# Shaping a nanobody against a DUF1854 protein

The target is a DUF1854 domain-containing protein from Cerasicoccus: MEASQESPPPLQLASCGAGRLTIWREGADAVIVRPVKCFPLSEPGRYLSLRNDKNEEVGFIASSDDLDESSARALQEAIIASSFTFAVTGIDKIDTDFELRVWKVQTAAGPRQFQTALDAWPRSMDDGGFLMEDVFGDLYRFPPVDQLDRESAKRMWSMVG

The starting binder is a 122-residue nanobody: QVQLVETGGGLVQAGGSLRLSCAASGNTDGIDVMGWYRQAPGKQRELVAAIKRDGRTFYADSVQGRFTISRDNAKNAVYLQMNSLTPEDTAVYFCNAFRDDDDDDDGRFHYWGQGTQVTVSS

Co-folded model of the target and the binder:
């Protein structure tokens, strides 16, 4: 039997809390890292630097699609935990605020206002919801439009429809 | 409510530096984002830099690398170090606190200082 044509052992990731990951490959020591987005406004889950506590890059992920299911879940959990994420329950206002867009929303933690770039748009999620990133990298998770009240749905439709 | 008081503006030669300071007082609980906007004659007010309580920052492209925002959370103060100034930086600079919740009935998104003039001569 000739040597396998398989790629090198895949990078494995497991969550270890507080936005941190334990990463390893078969036969190598595990390392604790945090994920850092290379393109934080446009491509969450792609082009992520994995950095140690000295802020040195010790790993890199071109796409979460290259990871097995458990590692992709761990990565997503660490990204969410390293960003402050708000669960949006309603949308009160979307308006222009100088060269930025301002959002006034209801969240599970109460009312909230945040700013996004004018060319930043909500990203579709697998469950039919949407994810919005503000200018600081904080995340706002929206439910599917059909789970919003009528006025919030209208406002969301203007952004996604 | 929140009161913002700026200091540090003035006249400076191109290539020079200035440091702006702003102190917040009043009900500052829940103020997470503070920063600086500027308005040049005949132009719309624009964001210059902003900083969260946790230290994350945002800079306009036009000032990236030349300006540094910082804050002292214990003093509720924010600072803008402006280096390599050019005449295009001439403006009134306003201290700003962005409201991150809506517990105020006036519908505003910002608390503003009175502004401090920065003039950069060639």
């Amino acid at each position: 039997m000739e040597a396998s044509q398989e790629s090198p052992p895949p990078l494995q990731l497991a969550s270890c809390g507080a936005g941190r990951l334990t990463i390893w490959r078969e036969g190598a020591d595990a390392v604790i890292v945090r994920p850092v987005k290379c393109f934080p406004l446009s491509e969450p889950g792609r082009y992520l630097s994995l950095r140690n506590d000295k802020n040195e890059e010790v790993g890199f992920i071109a796409s979460s699609d290259d990871l097995d299911e458990s590692s992709a879940r761990a990565l997503q959990e660490a990204i969410i935990a390293s960003s402050f994420t708000f669960a949006v329950t309603g949308i009160d206002k979307i308006d222009t605020d100088f060269e930025l867009r301002v959002w006034k929303v209801q969240t599970a933690a109460g009312p909230r206002q945040f700013q996004t770039a004018l060319d930043a748009w909500p990203r579709s999620m697998d469950d039919g919801g949407f994810l919005m990133e503000d200018v600081f990298g904080d995340l706002y998770r929206f439910p599917p439009v059909d789970q919003l009240d009528r006025e919030s749905a209208k406002r969301m439709w203007s952004m996604v429809g | 409510q929140v009161q913002l008081v700026e200091t540090g503006g003035g006249l400076v030669q191109a290539g020079g530096s200035l440091r702006l300071s702003c102190a917040a007082s009043g009900n500052t609980d829940g103020i997470d984002v503070m920063g600086w906007y500027r308005q040049a004659p005949g132009k719309q007010r624009e964001l210059v830099a902003a900083i969260k309580r946790d230290g994350r920052t945002f800079y306009a492209d036009s000032v990236q690398g030349r300006f540094t925002i910082s804050r002292d959370n214990a003093k509720n103060a924010v600072y803008l170090q402006m280096n390599s100034l050019t005449p295009e930086d001439t403006a009134v600079y306003f201290c700003n606190a962005f409201r991150d919740d809506d517990d105020d009935d006036d519908g505003r998104f910002h608390y503003w200082g009175q502004g401090t003039q920065v003039t950069v001569s060639s």

The target site combines strand residues, including Asp97, Val102, Lys104, Pro111 to Gln115 and Asp138, with loop residues such as Leu41, Phe98, Val135 and Phe136. Numbering is sequential along each chain, with no antibody scheme, and both chains have a Phe98.

Every complex here is a computed model, and every outcome is a prediction rather than a measurement. Each round is compared with the template, the best design so far.

## CDR2 and its fellow binding loops

Round 1. What is the predicted binding consequence of p.Arg56Gly?

Result: A large decline. In the template, CDR2 residue Arg56 forms a salt bridge with target Asp138 and a hydrogen bond to the backbone of target Phe136. Glycine has no side chain to do either, which plausibly explains the loss, although the variant cannot be placed reliably.

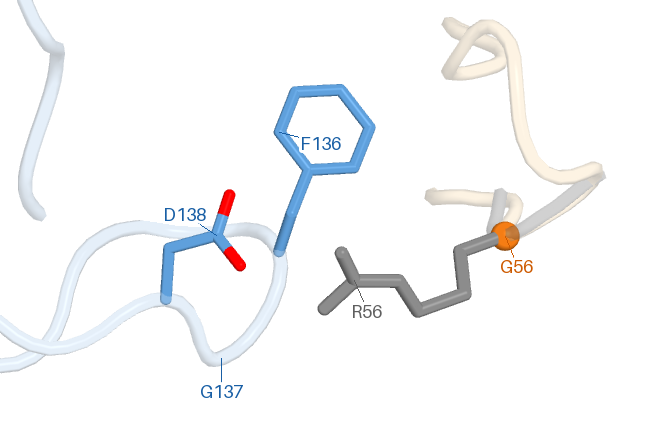
The p.Arg56Gly variant overlaid on the template pose near target Phe136, Gly137 and Asp138, with the old residue gray, the new orange and the target blue. Dashes in these pictures mark polar contacts in a single prediction; the text counts only contacts that most of the models share.

Round 2. Does p.Asp102Glu damage binding to the target?

Result: It doesn't; predicted binding is stable. In CDR3, Asp102 makes a salt bridge with target Lys104. The longer glutamate instead rests against target Lys104 and Pro111, near the like charge of target Asp92. Gains and losses may cancel, and the template stays.

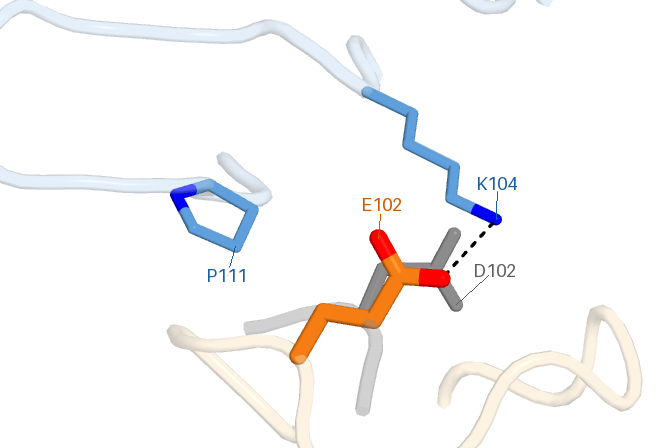
The p.Asp102Glu mutation beside target Lys104 and Pro111.

Round 3. Can you tell whether p.Val33Ile, p.Asp102Val and p.His110Tyr together damage the interface?

Result: Yes, predicted binding suffers greatly. Binder Val33 originally lies against target Phe136, binder Asp102 pairs with target Lys104, and binder His110 hydrogen-bonds to target Asp97. The variant has no dependable pose, and no single mutation can be blamed.

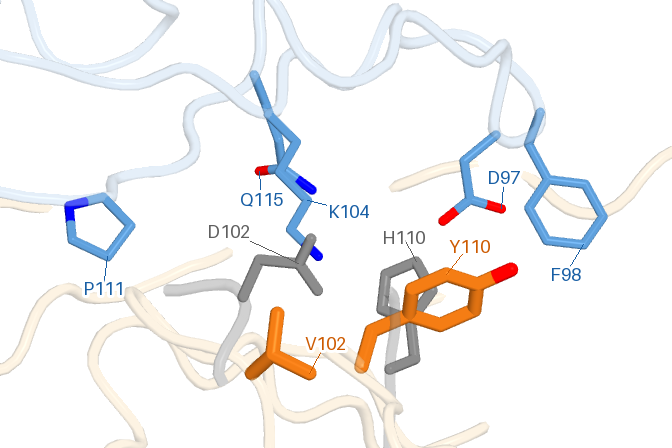
The p.His110Tyr and p.Asp102Val mutations with target Asp97, Lys104 and Pro111.

Round 4. Is binding gained or reduced with p.Lys52Ile?

Result: Reduced, in the prediction. Lys52 of CDR2 leans on target Phe136 and forms a salt bridge with target Asp138, despite the positive target Arg112 nearby. Isoleucine's placement is uncertain, but losing the salt bridge probably costs more than relieving the repulsion gains.

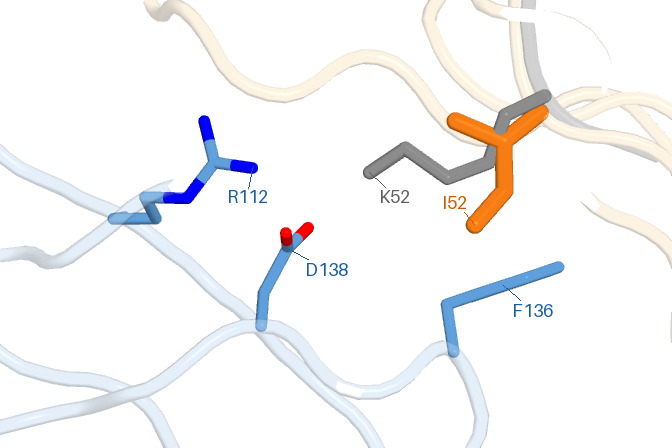
The p.Lys52Ile variant overlaid on the template pose, with target Arg112, Phe136 and Asp138.

Round 5. Is binding better after p.Ala50Arg, p.Thr57Val and p.Phe58Tyr, or not?

Result: Not; it is predicted to be far worse. In CDR2, Ala50 sits against target Phe136, which binder Thr57 only grazes, while binder Phe58 meets target Val135. A long, charged arginine may crowd this nonpolar patch, but there is no trustworthy pose to confirm that, and the mutations are not tested separately.

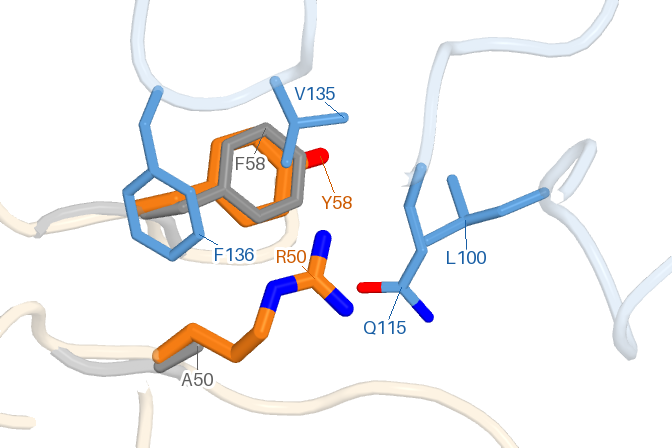
The p.Phe58Tyr and p.Ala50Arg mutations overlaid on the template pose, with target Leu100, Gln115, Val135 and Phe136.

## CDR3 and the strand around target Gln113

Round 6. What is the predicted effect on binding of p.Phe58Ile, p.Asp100Asn and p.Asp103Ser?

Result: Improvement. Binder Ile58 reaches target Phe136 as well as Val135, although binder Ala50 loses its Phe136 contact. Binder Asn100 gives up the salt bridge to target Arg112 but keeps the backbone pairing with target Gln113. Binder position 103 has no lasting contact before or after. The branched isoleucine may fit the nonpolar loop better, but the credit belongs to the set, which becomes the template.

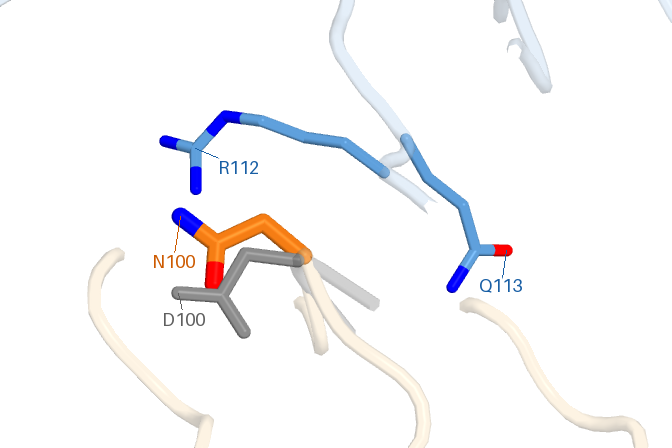
The p.Asp100Asn mutation beside target Arg112 and Gln113.

Round 7. Do p.Phe98Lys, p.Asp102Asn and p.Phe109Tyr damage binding?

Result: They do; modelled binding suffers. Binder Phe98 lies across target Val102, Gln113, Phe114 and Gln115, whereas lysine keeps only Gln115. The pose shifts, and binder Arg99 loses its backbone hydrogen bond to target Gln113. Binder Tyr109 keeps target Val102 but trades Lys104 and Gln113 for Asp97. New hydrogen bonds, from binder Asn102 to target Gln113 and binder Gly107 to target Lys104, apparently do not compensate.

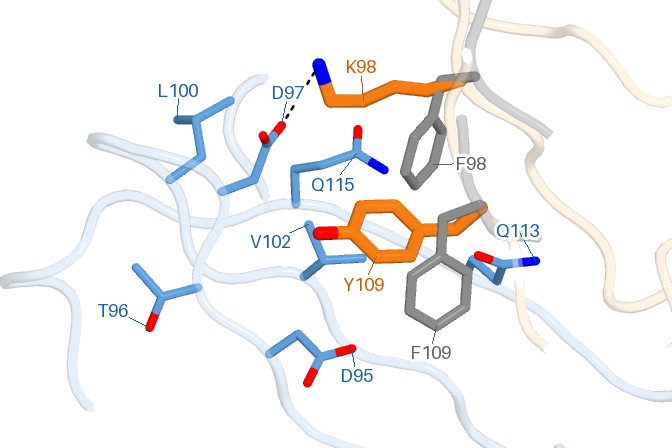
The p.Phe109Tyr and p.Phe98Lys mutations with target Asp97, Val102, Gln113 and Gln115.

Round 8. Can you tell whether p.Arg99Ala damages the interface?

Result: No, it is expected to benefit binding. Binder residue 99 hydrogen-bonds to target Gln113 through its backbone, so alanine keeps that bond, and binder Asn100 now settles against target Arg112. Removing a bulky positive side chain may help CDR3 lie along this strand. The mutation joins the template.

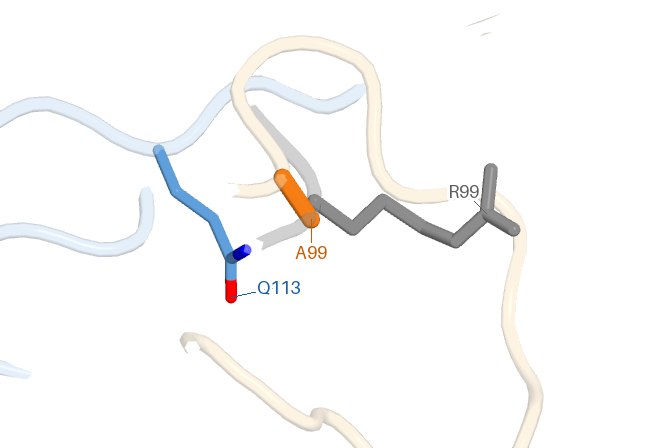
The p.Arg99Ala mutation beside target Gln113.

Round 9. Is binding gained or reduced with p.Phe109Ala?

Result: Predicted binding is reduced. Phe109 in CDR3 rests on target Val102 and Lys104, while alanine only brushes target Val102 and Gln113. The likely cost is lost packing with no new interaction to replace it.

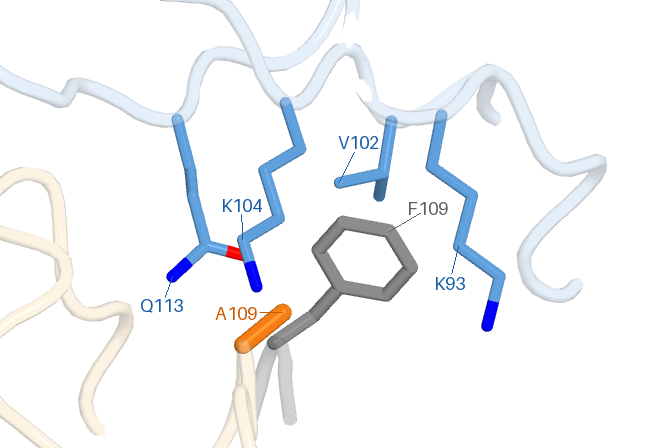
The p.Phe109Ala mutation with target Val102, Lys104 and Gln113.

Round 10. Is binding better after p.Phe98Tyr, or not?

Result: Not; the prediction is worse. Tyrosine adds a hydrogen bond to target Asp97 but loses phenylalanine's contact with target Phe114. The binder shifts, and its Asn100 no longer pairs with the backbone of target Gln113. Accommodating the hydroxyl may pull the ring from its seat.

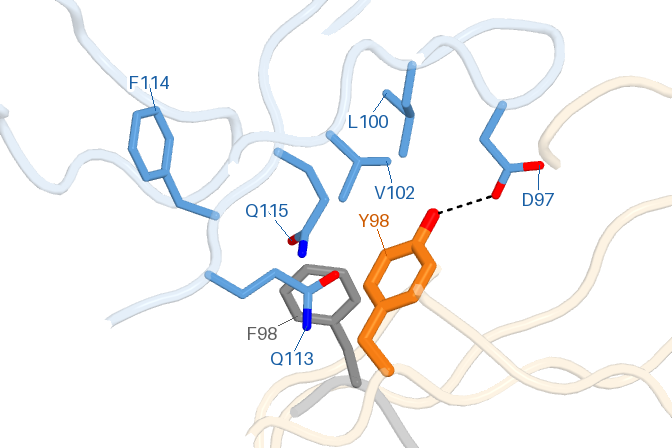
The p.Phe98Tyr mutation with target Asp97, Val102 and Gln113 to Gln115.

## Across the CDR2 and CDR3 surfaces

Round 11. What is the predicted binding consequence of p.Lys52Arg, p.Arg56Tyr and p.Phe98Asn?

Result: A steep decline. Binder position 52 stays positive, but position 56 loses the charge that pairs with target Asp138, and position 98 loses the ring that covers target Val102 and Phe114. Weakening both regions at once may be the cause, though no reliable pose shows the new contacts.

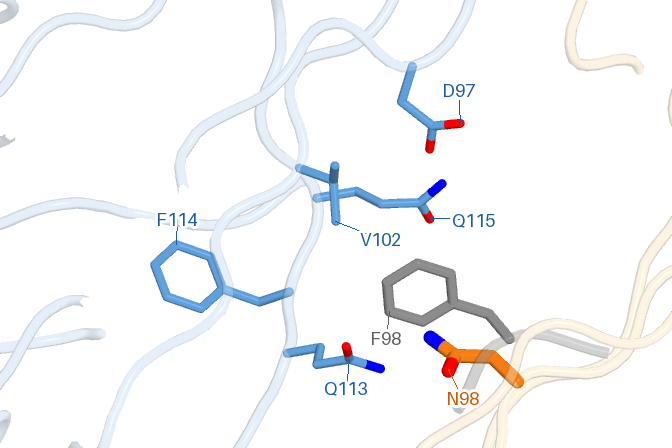
The p.Phe98Asn mutation overlaid on the template pose, with target Val102 and Gln113 to Gln115.

Round 12. Does p.Tyr59Trp damage binding?

Result: It doesn't; computed binding holds about steady. Tyr59 in CDR2 has no persistent target contact, and the larger tryptophan only skims target Leu41. This position seems peripheral, and the mutation is not kept.

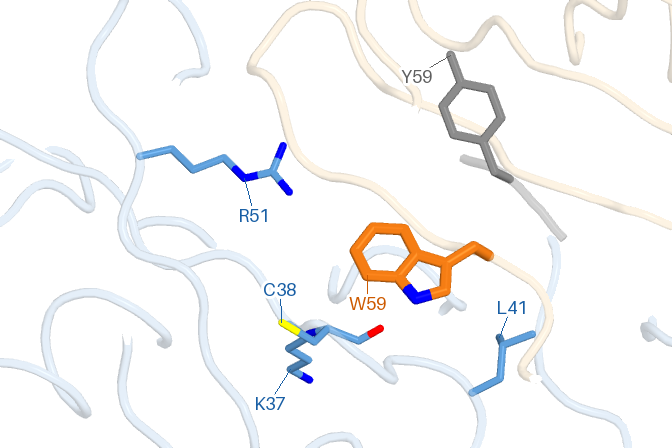
The p.Tyr59Trp mutation with target Lys37, Cys38, Leu41 and Arg51.

Round 13. Can you tell whether p.Phe98Trp damages the interface?

Result: Yes, binding is predicted to suffer. Tryptophan keeps target Val102 and Gln115 and adds Asp97, but leaves Gln113 and Phe114. The pose moves, and binder Asn100 loses its packing with target Arg112 and its backbone pairing with Gln113. The double ring is probably too large to sit as phenylalanine does.

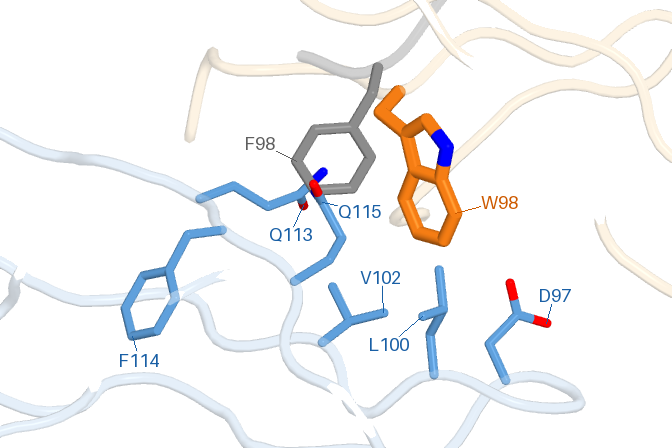
The p.Phe98Trp mutation with target Asp97, Val102 and Gln113 to Gln115.

Round 14. Is binding gained or reduced with p.Thr57Val, p.Phe98Tyr and p.Asn100Ser?

Result: Sharply reduced, in the prediction. Binder Val57, like threonine, hardly meets target Phe136. In a shifted pose, binder Tyr98 bonds to target Asp97 and leaves Gln113 and Phe114. Binder Ser100 lacks asparagine's packing against target Arg112 and its hydrogen bonds with Gln113. The CDR3 mutations may compound each other by loosening the same strand contact.

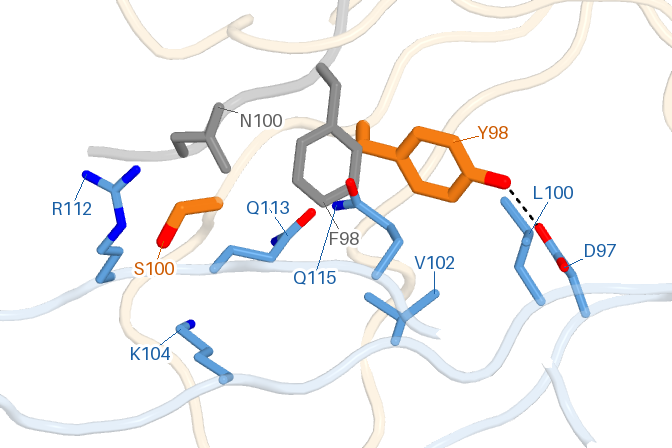
The p.Phe98Tyr and p.Asn100Ser mutations with target Asp97, Arg112, Gln113 and Gln115.

Round 15. Is binding better after p.Thr57Ala, p.Asp102Glu and p.Ser103Asp, or not?

Result: Not better; predicted binding is about unchanged. Binder position 57 still just grazes target Phe136. Binder Glu102 keeps a faint touch on target Gln113, while binder Asp103 meets target Pro111, which serine does not. These contacts appear marginal, and the template stays.

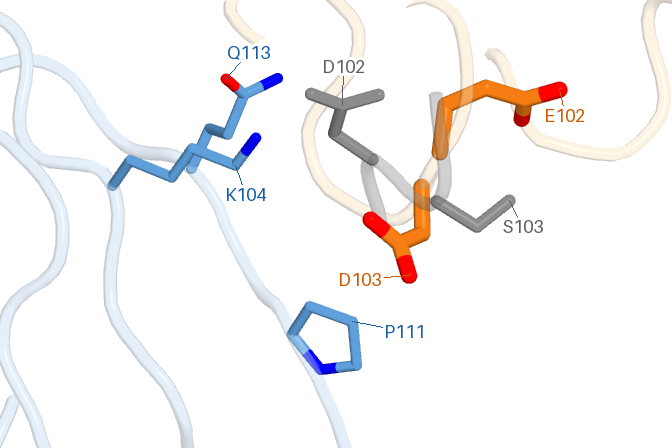
The p.Asp102Glu and p.Ser103Asp mutations with target Lys104, Pro111 and Gln113.

## The surface around target Val102

Round 16. What is the predicted effect on binding of p.Phe109Thr?

Result: Improvement. The binder exchanges ring packing against target Val102 and Lys104 for a hydrogen bond to target Gln113. Since alanine fares worse than phenylalanine here, the benefit probably comes from threonine's polar, branched side chain and not from smallness alone. The mutation enters the template.

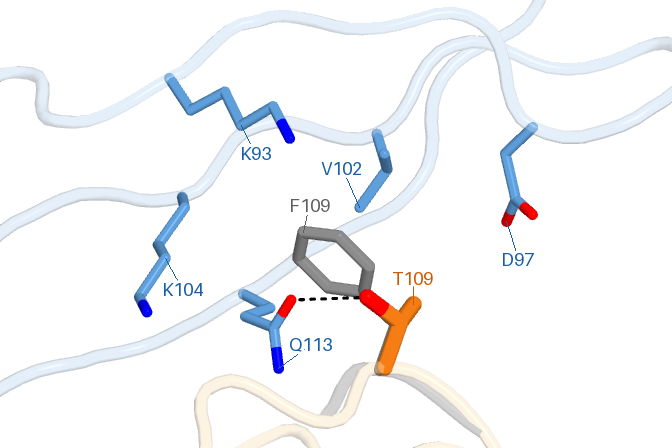
The p.Phe109Thr mutation with target Val102, Lys104 and Gln113.

Round 17. Does p.Phe98Tyr damage binding on this template?

Result: It does; predicted binding suffers greatly. Tyrosine again bonds to target Asp97 and gives up Gln113 and Phe114. Hydrogen bonds disappear from binder Tyr37 to target Gln115, and from binder Asn100 and Arg108 to target Gln113. Binder Glu46 also nears the like-charged target Glu99. Added packing by binder Arg56 and Thr109 seems too little to offset this.

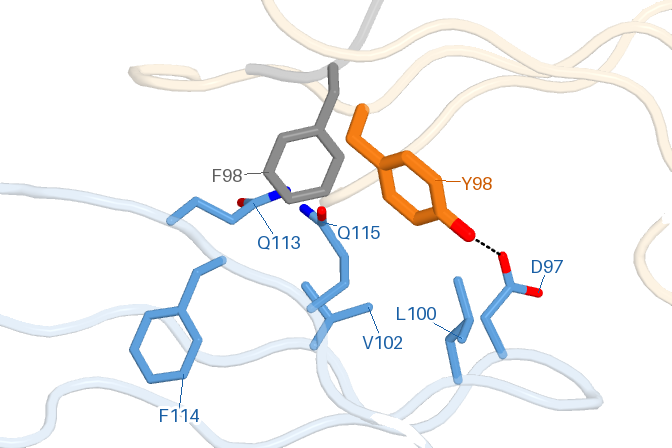
The p.Phe98Tyr mutation with target Asp97, Val102 and Gln113 to Gln115.

## The whole interface

The best design overall is: QVQLVETGGGLVQAGGSLRLSCAASGNTDGIDVMGWYRQAPGKQRELVAAIKRDGRTIYADSVQGRFTISRDNAKNAVYLQMNSLTPEDTAVYFCNAFANDDSDDDGRTHYWGQGTQVTVSS

It carries p.Phe58Ile, p.Arg99Ala, p.Asp100Asn, p.Asp103Ser and p.Phe109Thr. Its predicted binding is far better than the starting design's, with moderate confidence in the modelled interface.

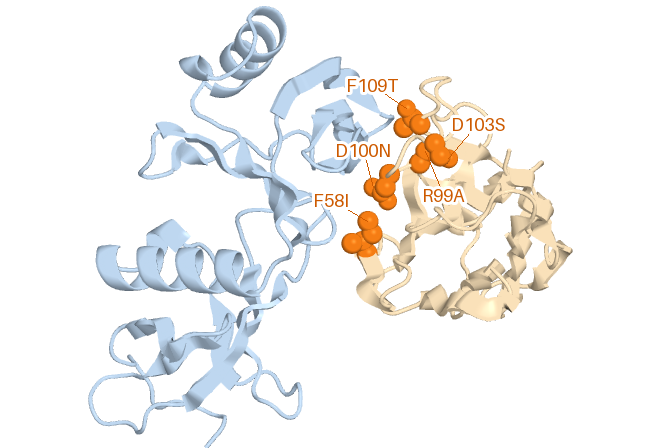
The final complex, with the target pale blue, the binder pale orange and the side chains that differ from the start as orange spheres.

In CDR3, the predictions favor phenylalanine at binder position 98, spanning target Val102 and Gln113 to Gln115. Around it they favor hydrogen bonds to target Gln113, from the backbone of a small Ala99, from Asn100 and from a compact, polar Thr109.

In CDR2, they favor positive side chains at binder positions 52 and 56, facing target Asp138. Nonpolar Ile58 suits target Leu41, Val135 and Phe136, though it and Asn100 arrive only as part of a set. Binder Tyr37, Arg45 and Trp112 surround target Phe98, and binder His110 bonds to target Asp97, but their individual contributions are untested.

Binder positions 57, 59, 102 and 103 tolerate some change with little predicted effect. The models argue against removing the positive charges in CDR2, trimming binder position 109 to alanine, or replacing binder Phe98, even with another aromatic residue.